Mutations in a minibinder against a Vibrionaceae LysR regulator

The target was a LysR family transcriptional regulator from Vibrionaceae, possibly a single domain of it.

Target sequence: MLDLHWLNTFVTLARLEHFGKTAAELHMTQPNVSLHIKQLEQTTRVKLIERNPFRLTQAGERLLHSANVPCRNCRFVRPI

Starting binder sequence: SILNMSKKELKKMFKANGVSEKDVPEEVYDLILDTIEKEKKKPGSSLAMIIIAAMMALNAAREKYPHIPEKANEALLMA

Modelled complex:
Amino acid sequence: MLDLHWLNTFVTLARLEHFGKTAAELHMTQPNVSLHIKQLEQTTRVKLIERNPFRLTQAGERLLHSANVPCRNCRFVRPI
Amino acid sequence: SILNMSKKELKKMFKANGVSEKDVPEEVYDLILDTIEKEKKKPGSSLAMIIIAAMMALNAAREKYPHIPEKANEALLMA
Repeated sequence: MLDLHWLNTFVTLARLEHFGKTAAELHMTQPNVSLHIKQLEQTTRVKLIERNPFRLTQAGERLLHSANVPCRNCRFVRPI
Repeated sequence: SILNMSKKELKKMFKANGVSEKDVPEEVYDLILDTIEKEKKKPGSSLAMIIIAAMMALNAAREKYPHIPEKANEALLMA
């Protein structure tokens, strides 16, 4: 089953472009942010980010845009 | 978008992204489309969630068809 937390972590990281700031915003540790991204990349078999310096890959940019598109049975859930 | 693709359109999208029709068995296209339809019915999913579910279906299919090219996963994002 796909874990919505991994996708939410990715979307937040893409917006903040900083692992530490993402961890702080999501009330997670930095290792857990990194783990969510790794799990998402392993599950999709697609590299989504580059590190040092941080950037989204082309696939990462496409996935980010898709996260903002609702479907009939779907709703993007914003953080409280 | 992938949300309403027929099997023919999915094959065409894969071909446009360098995935030959022969590289993806017919039953795998059926699995992808079935997975998409099931995910469209779940509350709280987005297009991204549906694309990821389709990629997971490809990964599961690789247990039977290990030569499905990795670029098929990226092709699902390019629709």

Nothing here was measured: every structure and every effect on binding is a computed prediction.

The first design carried R62F, predicted to be strongly unfavorable for binding. Binder R62, in helix 3, had sat near the like charge of target R45, and phenylalanine replaced that repulsion with packing. However, the backbone of binder L77 lost its hydrogen bond to the target's own R62, a loss that may have outweighed the local relief. The starting design remained the current lead.

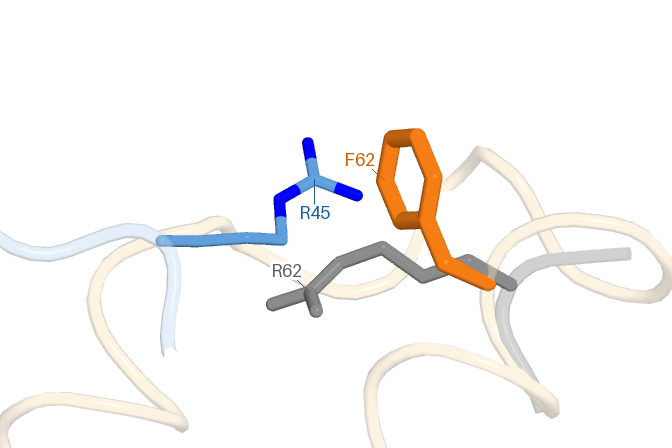
R62F beside target R45, with the old side chain in gray, the new one in orange and target residues in blue. In every panel, a dashed line is a polar contact in that particular model; the text counts only contacts that most of the models share.

E26D, computed against the current lead, came out flat for binding. Neither glutamate nor the shorter aspartate made steady contact with the target from this spot in helix 2, and the charge was the same. The mutation was not kept.

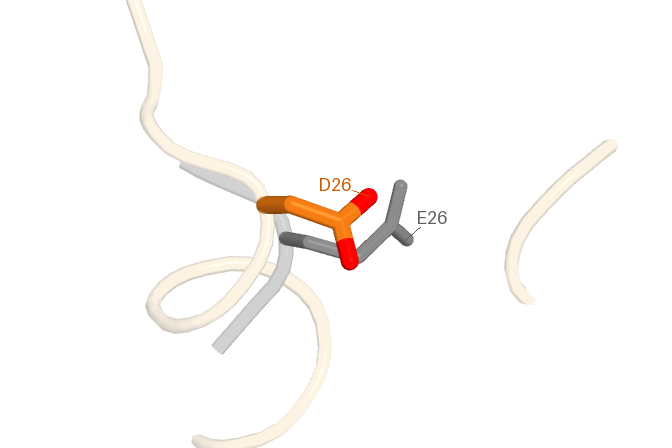
E26D, with no target residue near enough to be drawn.

With K42E built in, the binder was predicted to be an unchanged partner for the target. This loop residue only grazed target C74 before and after, which probably explains why reversing its charge mattered so little. The lead stood.

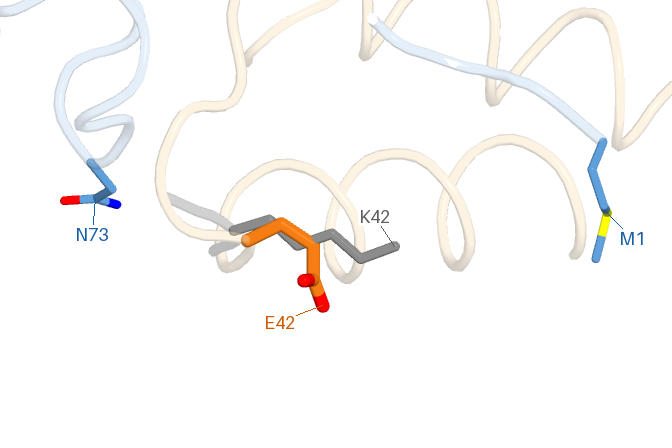
E and K side chains of the K42E mutation, with target M1 and N73.

The next change was L47F, and the predicted outcome was a decline in binding. In helix 3, leucine had packed against target S66 and V69 and made a backbone-to-backbone hydrogen bond with V69. Phenylalanine kept all of this and also reached C71. The contacts did not explain the decline, though a rigid ring may have fitted less comfortably. Leucine stayed.

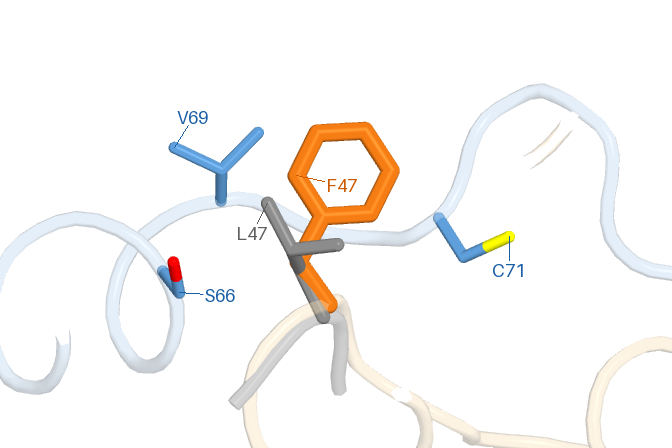
L47F with target S66, V69 and C71.

M78S had no predicted effect on binding. Methionine in helix 4 had lain against target Q58 and R62, while the small serine only brushed R62. That packing therefore seemed dispensable, but removing it gained nothing, and the lead was unchanged.

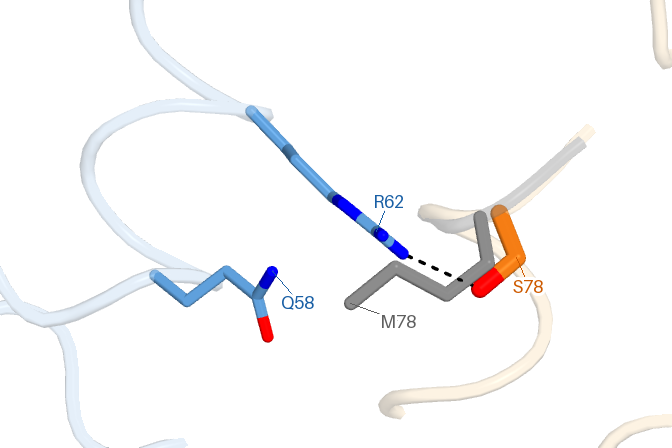
M78S with target Q58 and R62.

L77N was computed to be negative for binding relative to the current lead. Leucine in helix 4 had packed against target A59, R62 and L63. Asparagine kept the backbone hydrogen bond to target R62 and added a bond to the backbone of A59, while binder M55 picked up target V46. The leucine's packing was gone, however, and a polar bond was apparently poor compensation. The mutation was dropped.

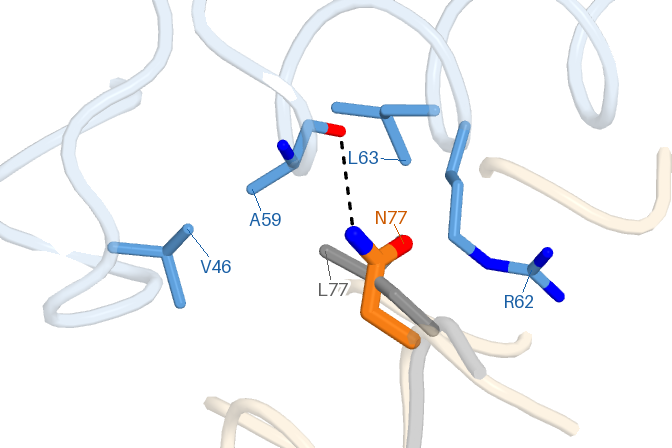
L77N with target V46, A59, R62 and L63.

Given S45K, the binder was predicted to be a much tighter partner. Serine, in the loop before helix 3, had rested against target C74. Lysine gave up that contact, and its backbone formed a hydrogen bond with the backbone of target C71. Since the new bond did not involve the side chain, the gain may have come from how the loop sat rather than from a charge pair. This design became the current lead.

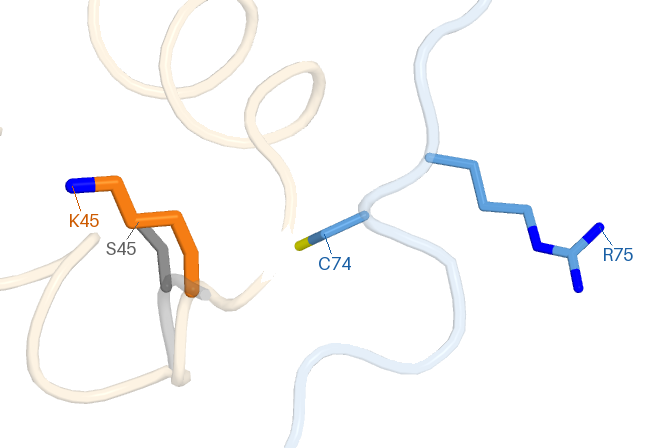
S45K with target C74 and R75.

L77N was then made on the new lead, and the modelled result was a steep decline in binding. Asparagine again traded the packing on target A59, R62 and L63 for a bond to the A59 backbone. This time the backbone bond to target R62 went too, as did the packing of binder E74 on A59, which may explain the heavier penalty. Leucine was retained.

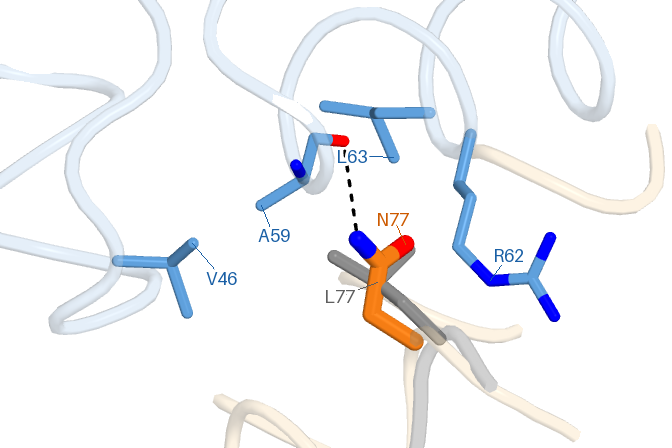
L77N in the S45K background, with target V46, A59, R62 and L63.

For S46P, the prediction was no effect on binding. The loop serine had skimmed target S66, A67, V69 and C71. Proline packed on A67, while binder A48 gained contact with target L7, and binder M49 with L2 and L7. The extra nonpolar contact brought no evident benefit and was not carried forward.

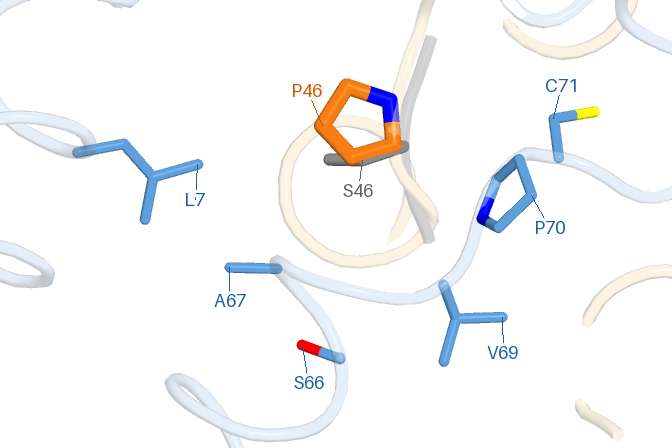
S46P with target L7, S66, A67, V69, P70 and C71.

Against the current lead, M56I was computed as flat for binding. Methionine in helix 3 had touched target M1 and T43, and the shorter, branched isoleucine kept only T43. Binder N59 also lost its hydrogen bond to target R45. Neither lost contact appeared essential, and the lead stayed as it was.

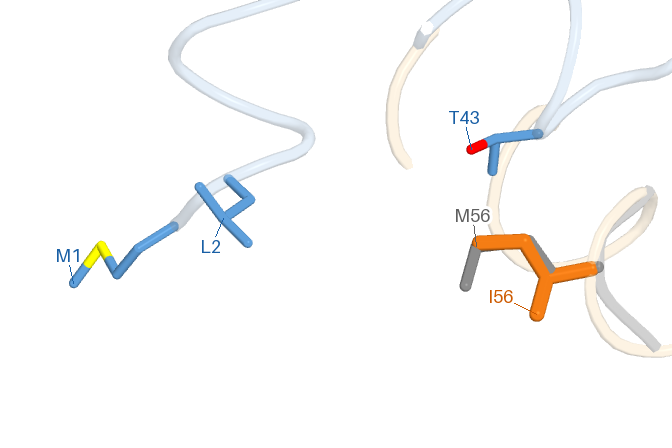
M56I with target M1, L2 and T43.

L77I was predicted to make the binder a looser partner. Isoleucine still packed on target A59, R62 and L63, but the backbone bond to target R62 disappeared, along with binder E74's contact with A59. Being nonpolar was evidently not enough: branching next to the backbone may have shifted this end of helix 4. The mutation was dropped.

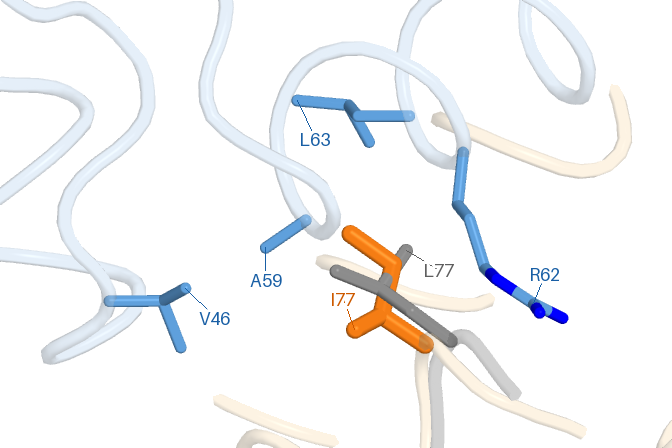
L77I with target V46, A59, R62 and L63.

The binder next received A79Y, with no change in predicted binding. The terminal alanine had only a glancing contact with target R62, whereas tyrosine reached S66 and made a hydrogen bond. A bond at a chain end, probably mobile and competing with water, may be worth little. Alanine stayed.

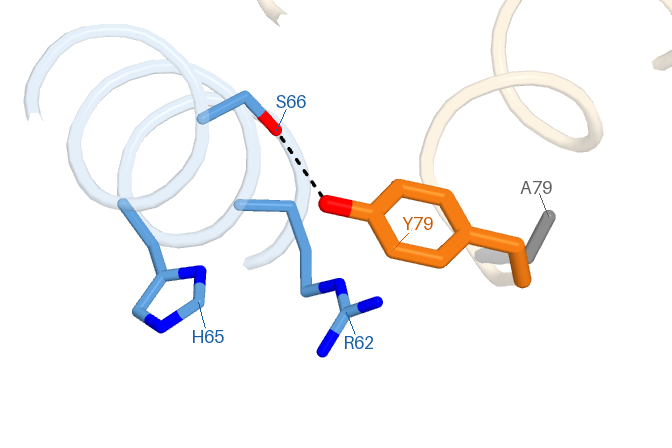
A79Y with target R62, H65 and S66.

K40N was neutral in the binding prediction. Lysine in helix 2 had brushed target N73, and asparagine brushed R72 and N73. Neither engaged firmly, consistent with a peripheral position whose charge was not needed. The lead was unchanged.

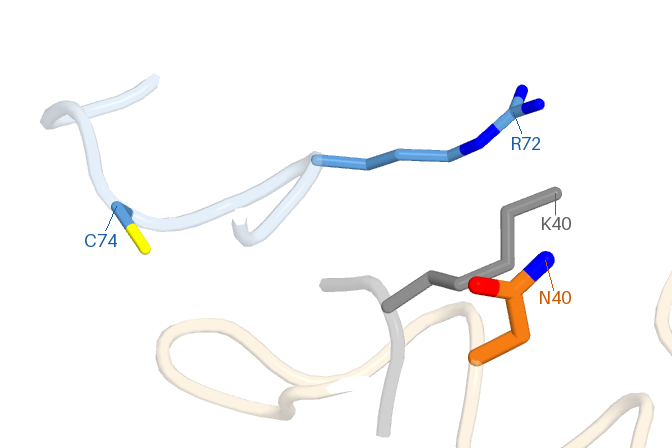
K40N with target R72 and C74.

M56K, computed against the current lead, was positive for binding. Lysine lost methionine's contact with target M1, kept the packing on T43 and formed a salt bridge with target D3. Its long carbon chain could stand in for methionine while delivering a positive charge to the acid. Isoleucine had also kept T43 without any gain, so the salt bridge was the likely cause. This design, carrying S45K and M56K, became the current lead.

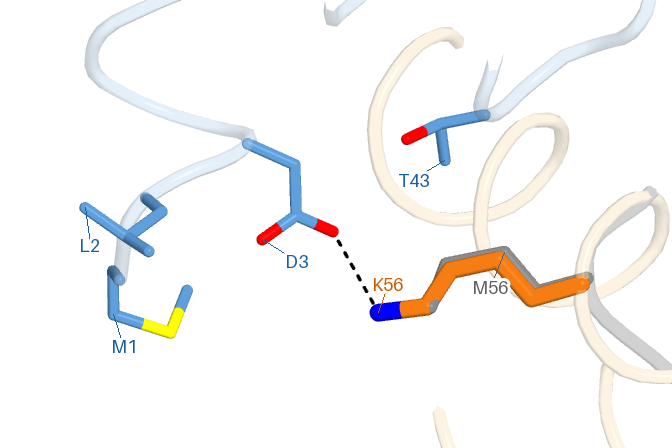
M56K with target M1, L2, D3 and T43.

With E70L introduced, the target was expected to find the binder neither tighter nor looser. Glutamate in helix 4 had formed a salt bridge with target R45. Leucine packed against that arginine instead, and binder N59 lost its hydrogen bond to it. Packing may have offset the polar losses, or those bonds may have contributed little. The mutation was not kept.

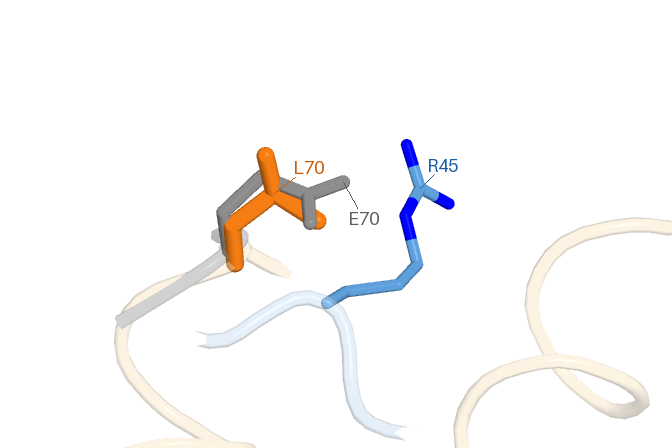
E70L with target R45.

Another design introduced S46T, and modelled binding did not change. Serine had lightly touched target S66, A67 and V69, and threonine extended this loose contact to P70 and C71. The backbone of binder M78 gained a hydrogen bond to target R62. As with proline, the position seemed tolerant but unrewarding, and serine stayed.

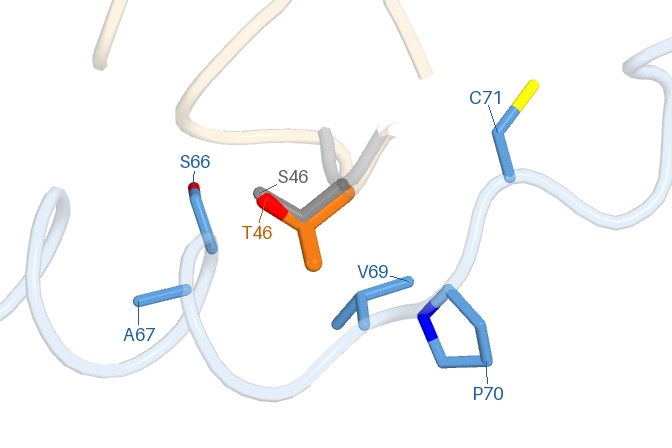
S46T with target S66, A67, V69, P70 and C71.

N59D was predicted to be unfavorable for binding. Asparagine in helix 3 had hydrogen bonded to the backbone of target T43 and had both bonded to and packed on R45. Aspartate formed a salt bridge with R45, and binder R62, E70 and N73 gained packing there, but the T43 bond was lost, as was binder E74's contact with target A59. Aspartate lacks the amide hydrogens needed to donate to a backbone carbonyl, a plausible reason for the decline. The lead stood.

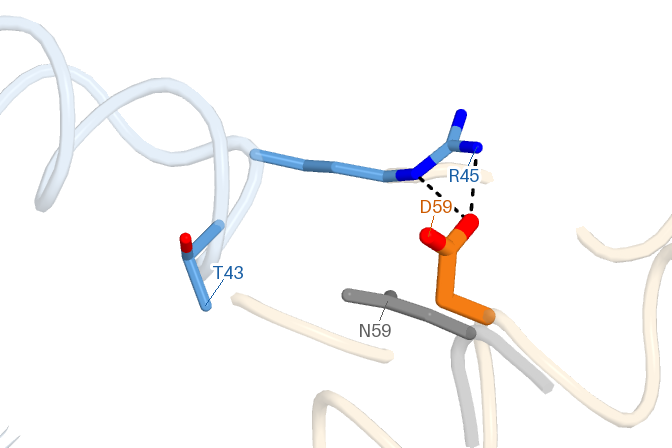
N59D with target T43 and R45.

Compared with the current lead, N59L was computed to be strongly negative for binding. Leucine packed on target R45 but could bond to neither it nor T43. Binder I52 gained contact with target D3, and binder E74 moved from target A59 to V46. Because the R45 hydrogen bond had been lost harmlessly in earlier designs, the T43 bond looked the more important, and leucine lacked even aspartate's salt bridge as compensation. Asparagine was retained.

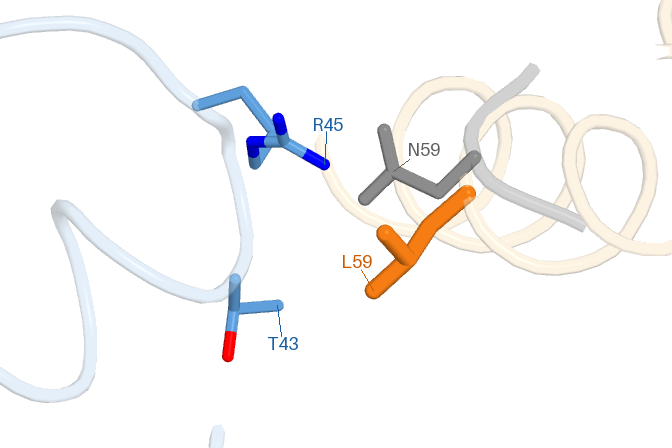
N59L with target T43 and R45.

L77E was predicted to leave the binder a far looser partner. Leucine had packed on target A59, R62 and L63, with its backbone bonded to R62. With glutamate, no reliable bound arrangement emerged, so new contacts could not be assigned. Placing a charge against a largely nonpolar patch was probably costly despite the nearby arginine. The mutation was dropped.

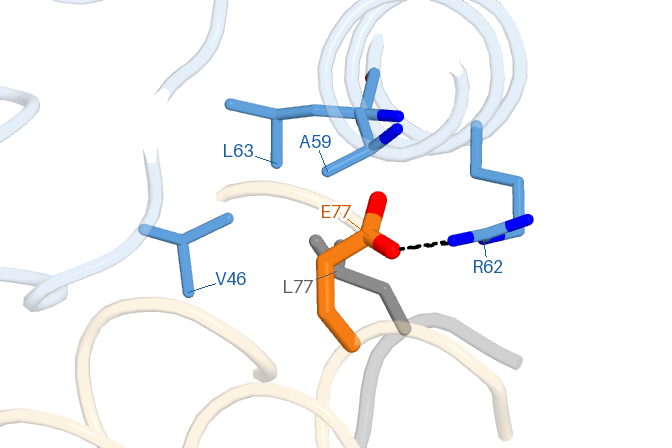
L77E with target V46, A59, R62 and L63.

The best design overall carried S45K and M56K. It had a confidently modelled interface and was predicted to bind far better than the starting binder.

Final binder sequence: SILNMSKKELKKMFKANGVSEKDVPEEVYDLILDTIEKEKKKPGKSLAMIIIAAMKALNAAREKYPHIPEKANEALLMA

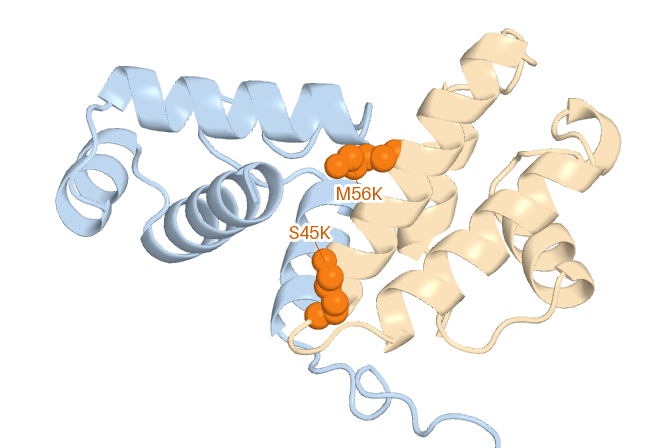
The final complex, with the target in pale blue, the binder in pale orange and the side chains that differ from the start as orange spheres.

Taken together, the predictions favored an interface carried by binder helices 3 and 4. Binder L47 and A48 made backbone bonds to target V69 and S66, and leucine was preferred to phenylalanine at 47. Binder A48, M49 and I52 covered the nonpolar target residues L4, L7 and L63, though these binder positions were never varied. Position 77 needed leucine against target A59, R62 and L63, with polar, acidic and beta-branched replacements all faring worse. Position 59 favored asparagine, apparently for its bond to the target T43 backbone.

The predicted gains came from lysine at binder 56, paired with target D3, and lysine at binder 45. The reason for the latter remained uncertain, since its bond to target C71 was not among the final model's contacts. Binder positions 26, 40, 42, 46, 70, 78 and 79 tolerated the mutations tried without benefit. The predictions argued against replacing binder R62 with phenylalanine to relieve a charge clash, and against gaining contacts at the expense of the bonds and packing around binder N59 and L77.